Q: A loop phenylalanine stands out at this methionine-rich site on the target, a bacterial DUF1579 domain-containing protein.

The target sequence, possibly a single domain, is: MQTEQQKEHAWLMKLCGDWTSKGEMAGEPGKPAETWESTERVSPVGDIWVQCEGRTEMKDGTIGTTVMTLGYDPATKEFVGNFIASMMTHMWIYEGALDAAEKVLTLNTEGPDFGKPGTYAKYKDVIEIIDDDHRTLTSWMHTDDGNWNQIMRADYSRKK

The starting nanobody is: DVQLVESGGGLVQPGGSLRLSCAASGFDASSYGMGWFRQAPGKEREFIGAIIALDFLAFYAVSVKGRFTISRDNSKNTLYLQMNSLRPEDTAVYYCAAISMSRNEENRNKAYWGQGTLVTVSS

Here is the predicted structure of the unmutated complex.
């Protein structure tokens, strides 16, 4: 069993810390986008995994919580992980890759296709490091026409 | 057990607006993906949009993007569809659906449907 840290594990460690995030989705044309705010704590598990714990207060006063766990498997040369949320019983299983510039991590997954109940669709979550204190998460769904449709964007800022 | 009841349909002029409601009972709608579909006479049921997980993650069909908005009030177990800039081609029976996100084989991605509410857009 290998425990030696690779550069991909070190890349994940850049995510560690406390963050605020602002999510948004498009509103009607000519109107402001709807937004929400969340917090996220990213903690290391050893020096080879990260666990990202998100928290959002929803409109009805209840608290939504999320957990994303990310690592890298040197044997397969793939980033690996999962995502769960307090309001959803489907666990999203990730396999991913970092781009050549080492700024963009693409996490491939699959889950329910809500436009075709009873079927699954391909999705991806994309993490982009902008600088030491800023990163983005975008989520995408693969559509029947062969395109990727962005379904969510969140901008993260590191807490001081 | 599981019941979805749509309301708010009716006759409206082109360019007008309507707000549809979907009251859920017999289950906690916050634990489901919730969506709207419509079916015009002689056509297949068409996906309009859905909201999943948290209140801010929503998908829309291209035909309605920018004109329709889905929202959810989890405290009332109710899903809404705000329809603006309505066109005659939006005439259809509108259905609410709850989509199970269970990993249980019997309930995996199973959809539950309401009875529908008629929207007629006519000049």
């Amino acid at each position: 069993m290998q425990t030696e840290q690779q550069k991909e594990h070190a890349w994940l460690m850049k995510l560690c810390g406390d963050w605020t995030s602002k999510g948004e989705m498009a509103g009607e044309p000519g109107k402001p986008a709807e937004t929400w705010e969340s917090t996220e704590r990213v903690s290391p598990v050893g020096d080879i995994w990260v666990q990202c714990e998100g928290r959002t207060e929803m409109k009805d006063g209840t608290i939504g919580t999320t957990v994303m766990t990310l690592g890298y498997d040197p044997a397969t040369k793939e980033f690996v992980g999962n995502f769960i949320a307090s309001m959803m019983t489907h666990m999203w299983i990730y396999e991913g890759a970092l781009d050549a510039a080492e700024k963009v991590l693409t996490l491939n997954t699959e889950g329910p296709d809500f436009g075709k109940p009873g079927t699954y669709a391909k999705y991806k979550d994309v993490i982009e490091i902008i600088d030491d204190d800023h990163r983005t998460l975008t989520s995408w769904m693969h559509t029947d026409d062969g395109n990727w449709n962005q379904i969510m964007r969140a901008d993260y800022s590191r807490k001081k | 057990d599981v019941q979805l009841v749509e309301s708010g349909g009716g006759l409206v002029q082109p360019g007008g607006s309507l707000r549809l409601s979907c009251a859920a009972s017999g289950f906690d709608a916050s634990s489901y993906g919730m969506g709207w579909f419509r079916q015009a006479p002689g056509k297949e049921r068409e996906f309009i949009g859905a909201i999943i997980a948290l209140d801010f993650l929503a998908f829309y069909a291209v035909s309605v993007k920018g004109r329709f908005t889905i929202s959810r009030d989890n405290s009332k177990n109710t899903l809404y569809l705000q329809m603006n800039s309505l066109r005659p081609e939006d005439t259809a029976v509108y259905y609410c659906a709850a989509i199970s996100m269970s990993r249980n084989e019997e309930n995996r991605n199973k959809a539950y449907w309401g009875q529908g509410t008629l929207v007629t857009v006519s000049s």

How does it sit on the target?

A: It has no reliable placement. All structures and binding outcomes here are computed estimates, and none is measured. Numbering runs sequentially along each chain, without an antibody scheme. Each mutant is compared with the baseline, the best design so far.

Q: What does S31Y+G33D do in the binder's CDR1?

A: Predicted binding is weaker. Two small residues give way to an aromatic ring and an acid, but neither design docks convincingly, so contacts cannot explain the loss.

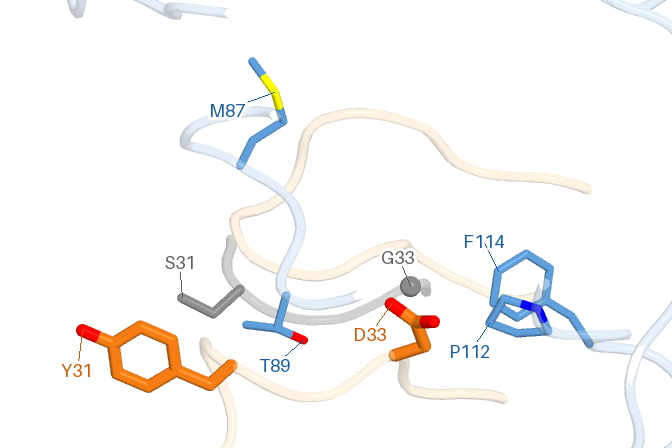
S31Y+G33D, with old side chains in gray, new ones in orange, and target Met87, Thr89, Pro112 and Phe114 in blue. These views use one predicted model apiece and draw its polar contacts as dashes; some don't hold up in repeat predictions, and the text doesn't count them.

Q: And N107L+N109G in CDR3?

A: Predicted binding is about the same, so the baseline stays. Binder Leu107 finds no lasting partner, while Gly109 makes a main-chain hydrogen bond with target Gly118. The original asparagines have no dependable contacts for comparison.

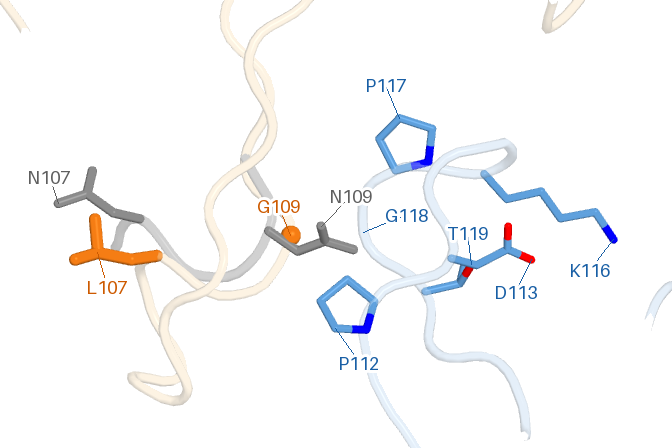
N107L+N109G with target Pro112, Pro117, Gly118 and Thr119.

Q: What about L57P+E105D?

A: This mutant is expected to be a weaker binder. Proline restricts the CDR2 backbone and aspartate shortens an acidic side chain in CDR3. The placement remains uncertain, and either edit could be responsible.

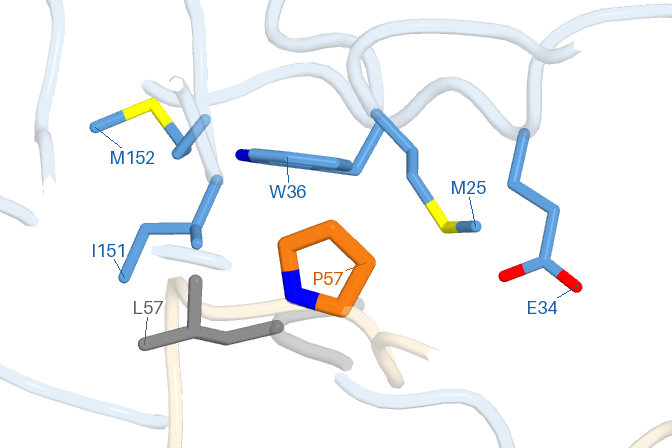
L57P with target Met25, Trp36 and Ile151.

Q: How does L54N+F59G fare?

A: Its predicted binding is weaker. Both edits take hydrophobic bulk out of CDR2, which might matter against so many methionines, but there is no trustworthy pose to support that inference.

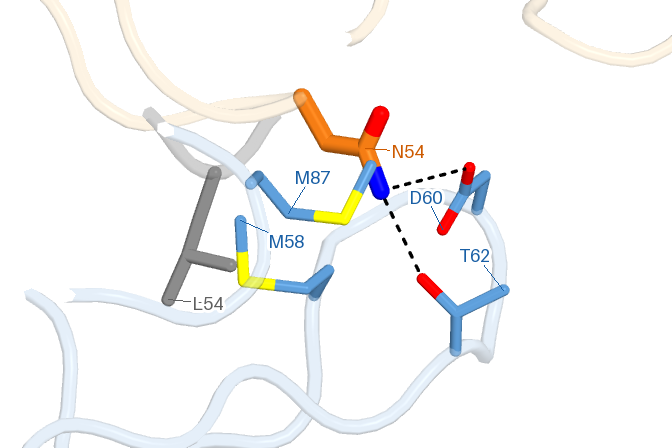
L54N with target Met58, Asp60 and Met87, the old binder laid onto the new pose.

Q: What happens with L54V+N109Y?

A: Predicted binding is essentially unchanged. In CDR2, Val54 rests against target Met87. In CDR3, Tyr109 hydrogen-bonds to target Glu110, lies against residues including Pro112 and Tyr120, and pairs its backbone with Gly118. These contacts bring no clear advantage over the poorly placed baseline, and neither edit is kept.

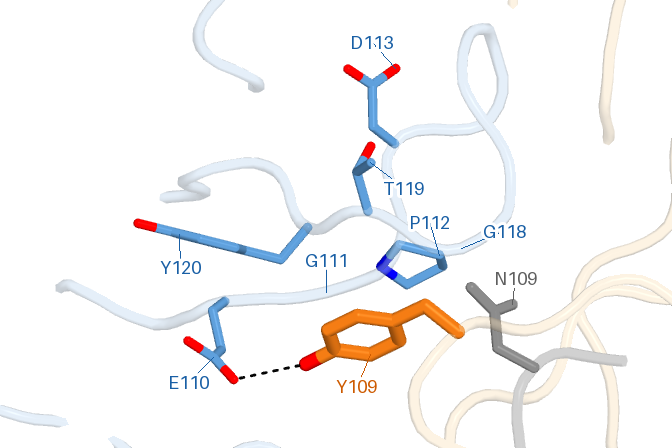
N109Y with target Glu110, Pro112, Gly118 and Tyr120.

Q: And a different pairing, L54V+I99M?

A: Here predicted binding is weaker, with no settled pose. The edit at CDR3 position 99 trades a branched side chain for a flexible one, but L54V never appears alone, so their effects cannot be separated.

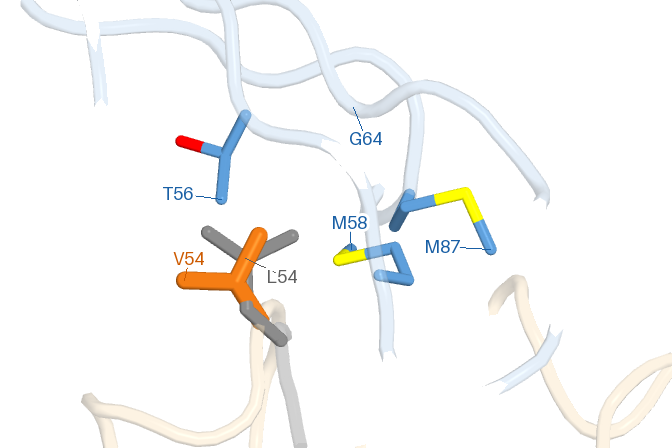
L54V with target Thr56, Met58 and Met87.

Q: What does A53G+F59R do?

A: A weaker binder is expected. CDR2 gains backbone freedom and exchanges an aromatic ring for a positive charge. The docking is too uncertain to show which matters.

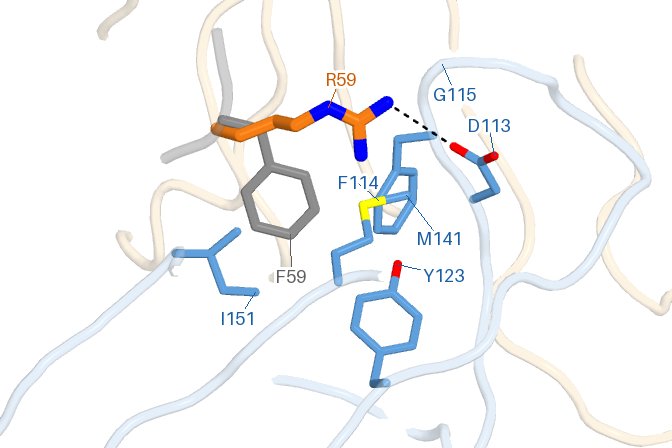
F59R with target Asp113, Phe114 and Tyr123.

Q: How about F56Y+L57V, in the same loop?

A: Predicted binding is weaker. One edit adds a hydroxyl and the other shortens a hydrophobic side chain, with no reliable contacts to account for the result. The starting nanobody remains the baseline.

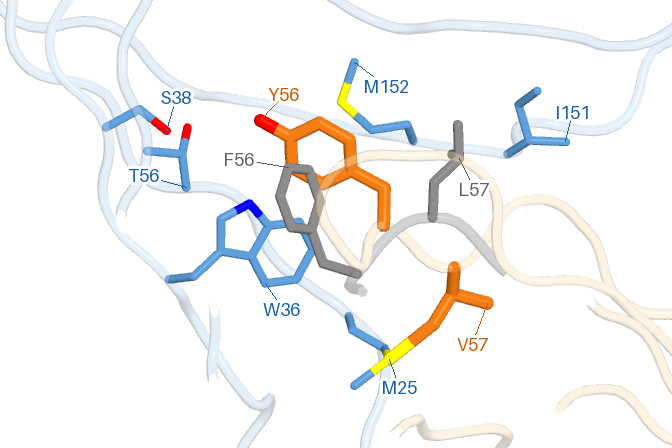
F56Y+L57V with target Met25, Trp36 and Ile151.

Q: What comes of M101Y+E105P in CDR3?

A: Predicted binding is stronger, and this becomes the baseline. The nanobody now has a defined pose, with Tyr101 nestled against target Met88, His90 and Phe114, the loop phenylalanine. A broad, rigid ring plausibly suits these sulfur-bearing and aromatic neighbours better than a flexible methionine. Binder Pro105 has no consistent target contact but could stiffen the loop, so the credit belongs to the pair.

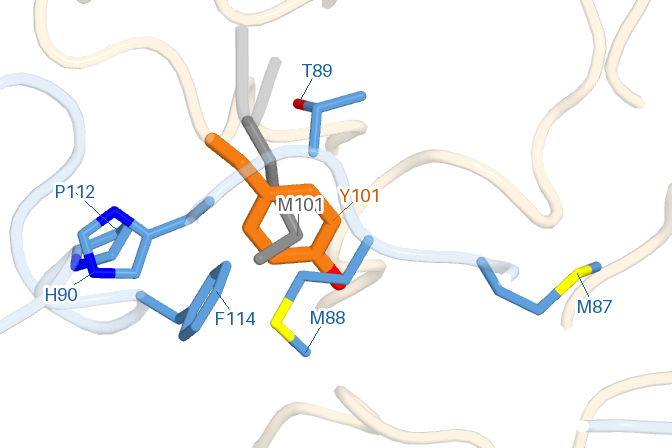
M101Y with target Met88, His90, Pro112 and Phe114.

Q: From there, what about Y32W+R103T?

A: The mutant is expected to be a weaker binder. In the baseline, CDR1 Tyr32 has no regular partner on the target, whereas CDR3 Arg103 leans on target Tyr120. After the edits, the pose becomes uncertain. Threonine may lack arginine's reach, or tryptophan may crowd CDR1.

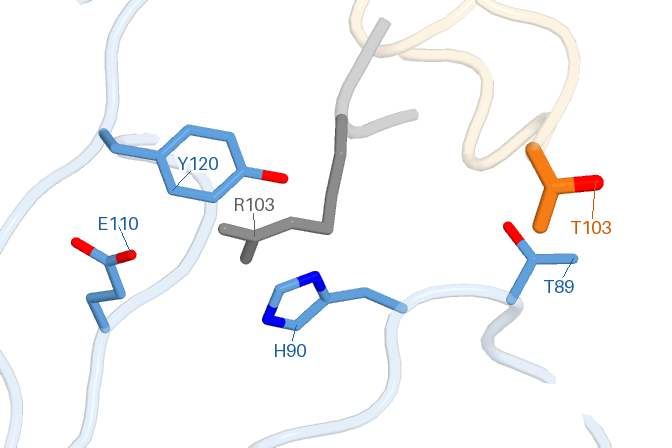
R103T with target His90, Glu110 and Tyr120, the mutant laid onto the earlier design's pose.

Q: And D28T+S30R in CDR1?

A: This is expected to be a stronger binder, and both edits carry forward. Binder position 28 has no persistent contact before or after. Ser30 only grazes target Met87, while Arg30 packs against it and makes backbone hydrogen bonds with target Thr89. Arginine's long hydrocarbon stem may suit the methionine.

The pose also shifts: binder Ser31 gains a hydrogen bond to target Thr89, binder Leu57 meets target Met25, and binder Tyr101 gains a backbone hydrogen bond to target His90. The benefit may therefore be spread across the interface.

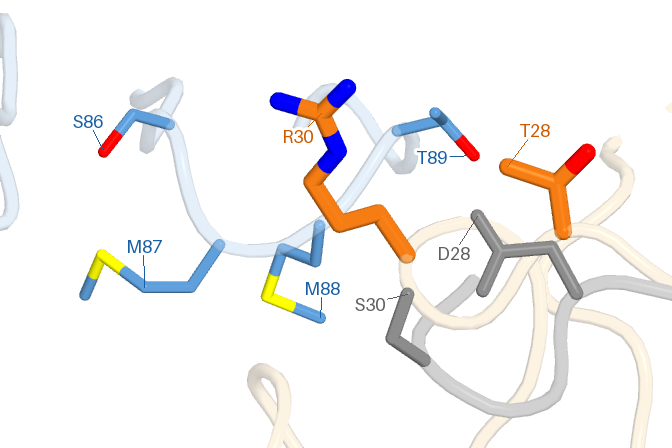
D28T+S30R with target Ser86, Met87, Met88 and Thr89, the old binder laid onto the new pose.

Q: What does I52P+A53V do in CDR2?

A: Predicted binding is far weaker. Pro52 still touches target Phe114, as Ile52 does, and position 53 moves from target Met87 to Met88. The binder settles differently, with its Phe56, Leu57 and Phe59 picking up target Met152, Ile151 and Met141, respectively. However, it loses the backbone pairing of Arg30 with target Thr89, along with the recently gained hydrogen bonds of Ser31 and Tyr101. Proline and a branched valine may reshape CDR2 at the expense of the other loops.

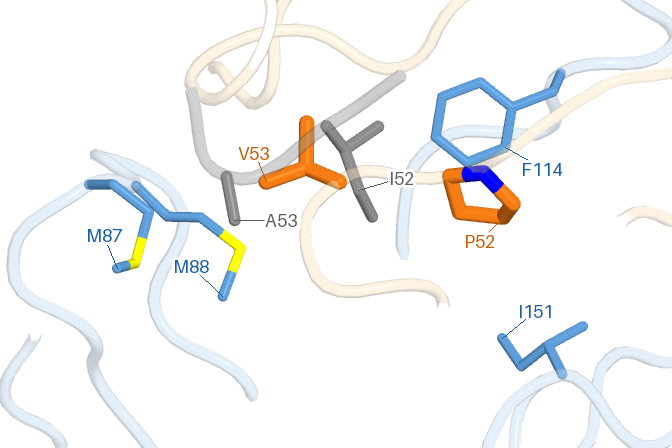
I52P+A53V with target Met87, Met88, Phe114 and Ile151.

Q: How does R30F+L57Q compare with the baseline?

A: It is expected to be a much weaker binder. The baseline has Arg30 against target Met87 and Thr89, and Leu57 against target Met25, while the mutant cannot be placed with confidence. Polar glutamine may be a poor partner for methionine, or phenylalanine may fit badly where arginine can bend.

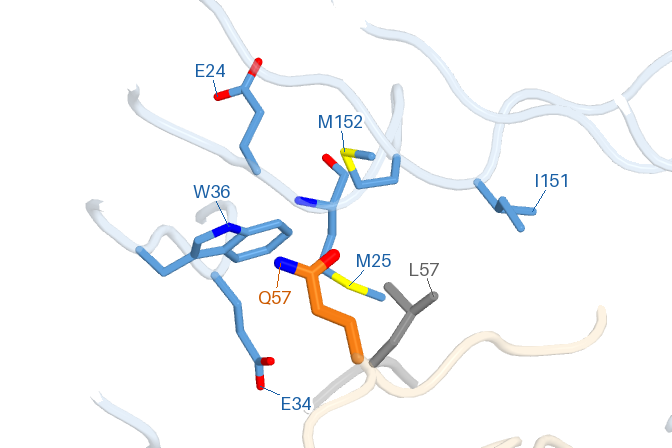
L57Q with target Met25, Trp36 and Ile151, the mutant laid onto the earlier design's pose.

Q: What about M34L+L57W?

A: Predicted binding is stronger, and both edits join the baseline. Where Leu57 reaches only target Met25, Trp57 spans Met25 and Ile151, suggesting that the larger ring covers these hydrophobic strand residues better. Binder Ala53 also gains target Met88, while binder Ala50 loses target Phe114. Position 34 in CDR1 makes no steady contact in either form, though an effect from within the nanobody cannot be excluded.

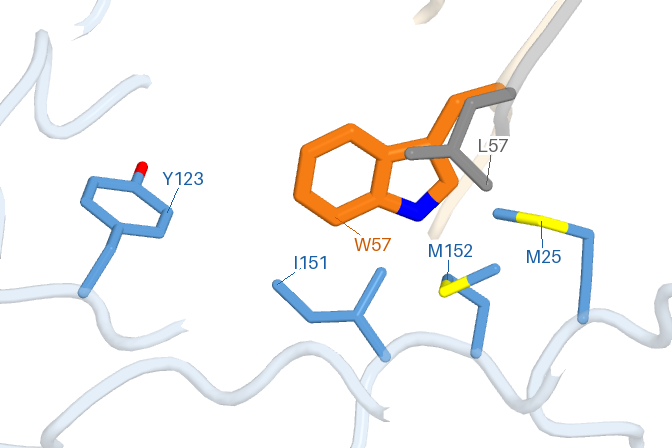
L57W with target Met25, Tyr123, Ile151 and Met152.

Q: And F56L+W57L?

A: Predicted binding is much weaker. Binder Phe56 lies against target Trp36 and Met58, but Leu56 keeps only Trp36. Position 57 leaves target Met25 and Ile151 for Trp36 and Met152. New packing appears at binder Ala50, Ile52 and Phe59, yet Ala53 loses target Met88 and the framework's Gly66 loses its backbone hydrogen bond to target Glu28. Two leucines apparently cannot fill the space of two aromatic side chains, despite being hydrophobic.

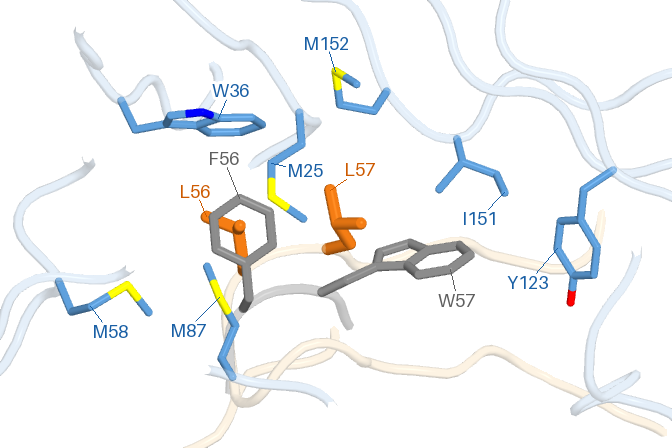
F56L+W57L with target Met25, Trp36, Met58, Ile151 and Met152.

Q: Which design comes out best overall?

A: The one carrying D28T+S30R+M34L+L57W+M101Y+E105P. Its predicted binding is far stronger than the starting nanobody's, although the modelled interface is only moderately confident.

Its sequence is: DVQLVESGGGLVQPGGSLRLSCAASGFTARSYGLGWFRQAPGKEREFIGAIIALDFWAFYAVSVKGRFTISRDNSKNTLYLQMNSLRPEDTAVYYCAAISYSRNPENRNKAYWGQGTLVTVSS

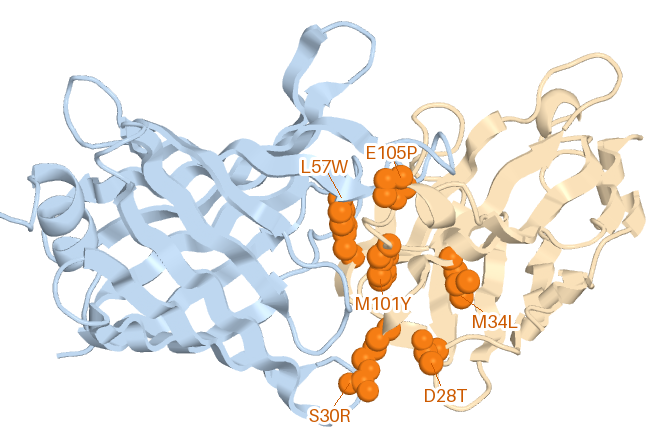
The whole final complex, with the target pale blue, the binder pale orange, and side chains that differ from the start as orange spheres.

Q: So what does this target want from a binder?

A: The predictions favor aromatic side chains on its hydrophobic patches: binder Phe56 on target Trp36 and Met58, Trp57 on target Met25 and Ile151, and Tyr101 among target Met88, His90, Pro112 and Phe114. The binder's nonpolar Phe47, Ile52, Phe59 and Ile99 also gather around that phenylalanine, while its small Ala53 fits against target Met87 and Met88.

They also favor polar anchors. Binder Arg30 lies along target Met87 and, with Ser31, hydrogen-bonds to target Thr89. Binder Arg103 forms a salt bridge with target Glu110 in the final model, suggesting a need for a long, positive side chain.

They argue against smaller or polar residues at binder positions 56 and 57, proline with valine at 52 and 53, and replacing either arginine. Because every mutant carries two edits, these preferences for individual positions remain inferences.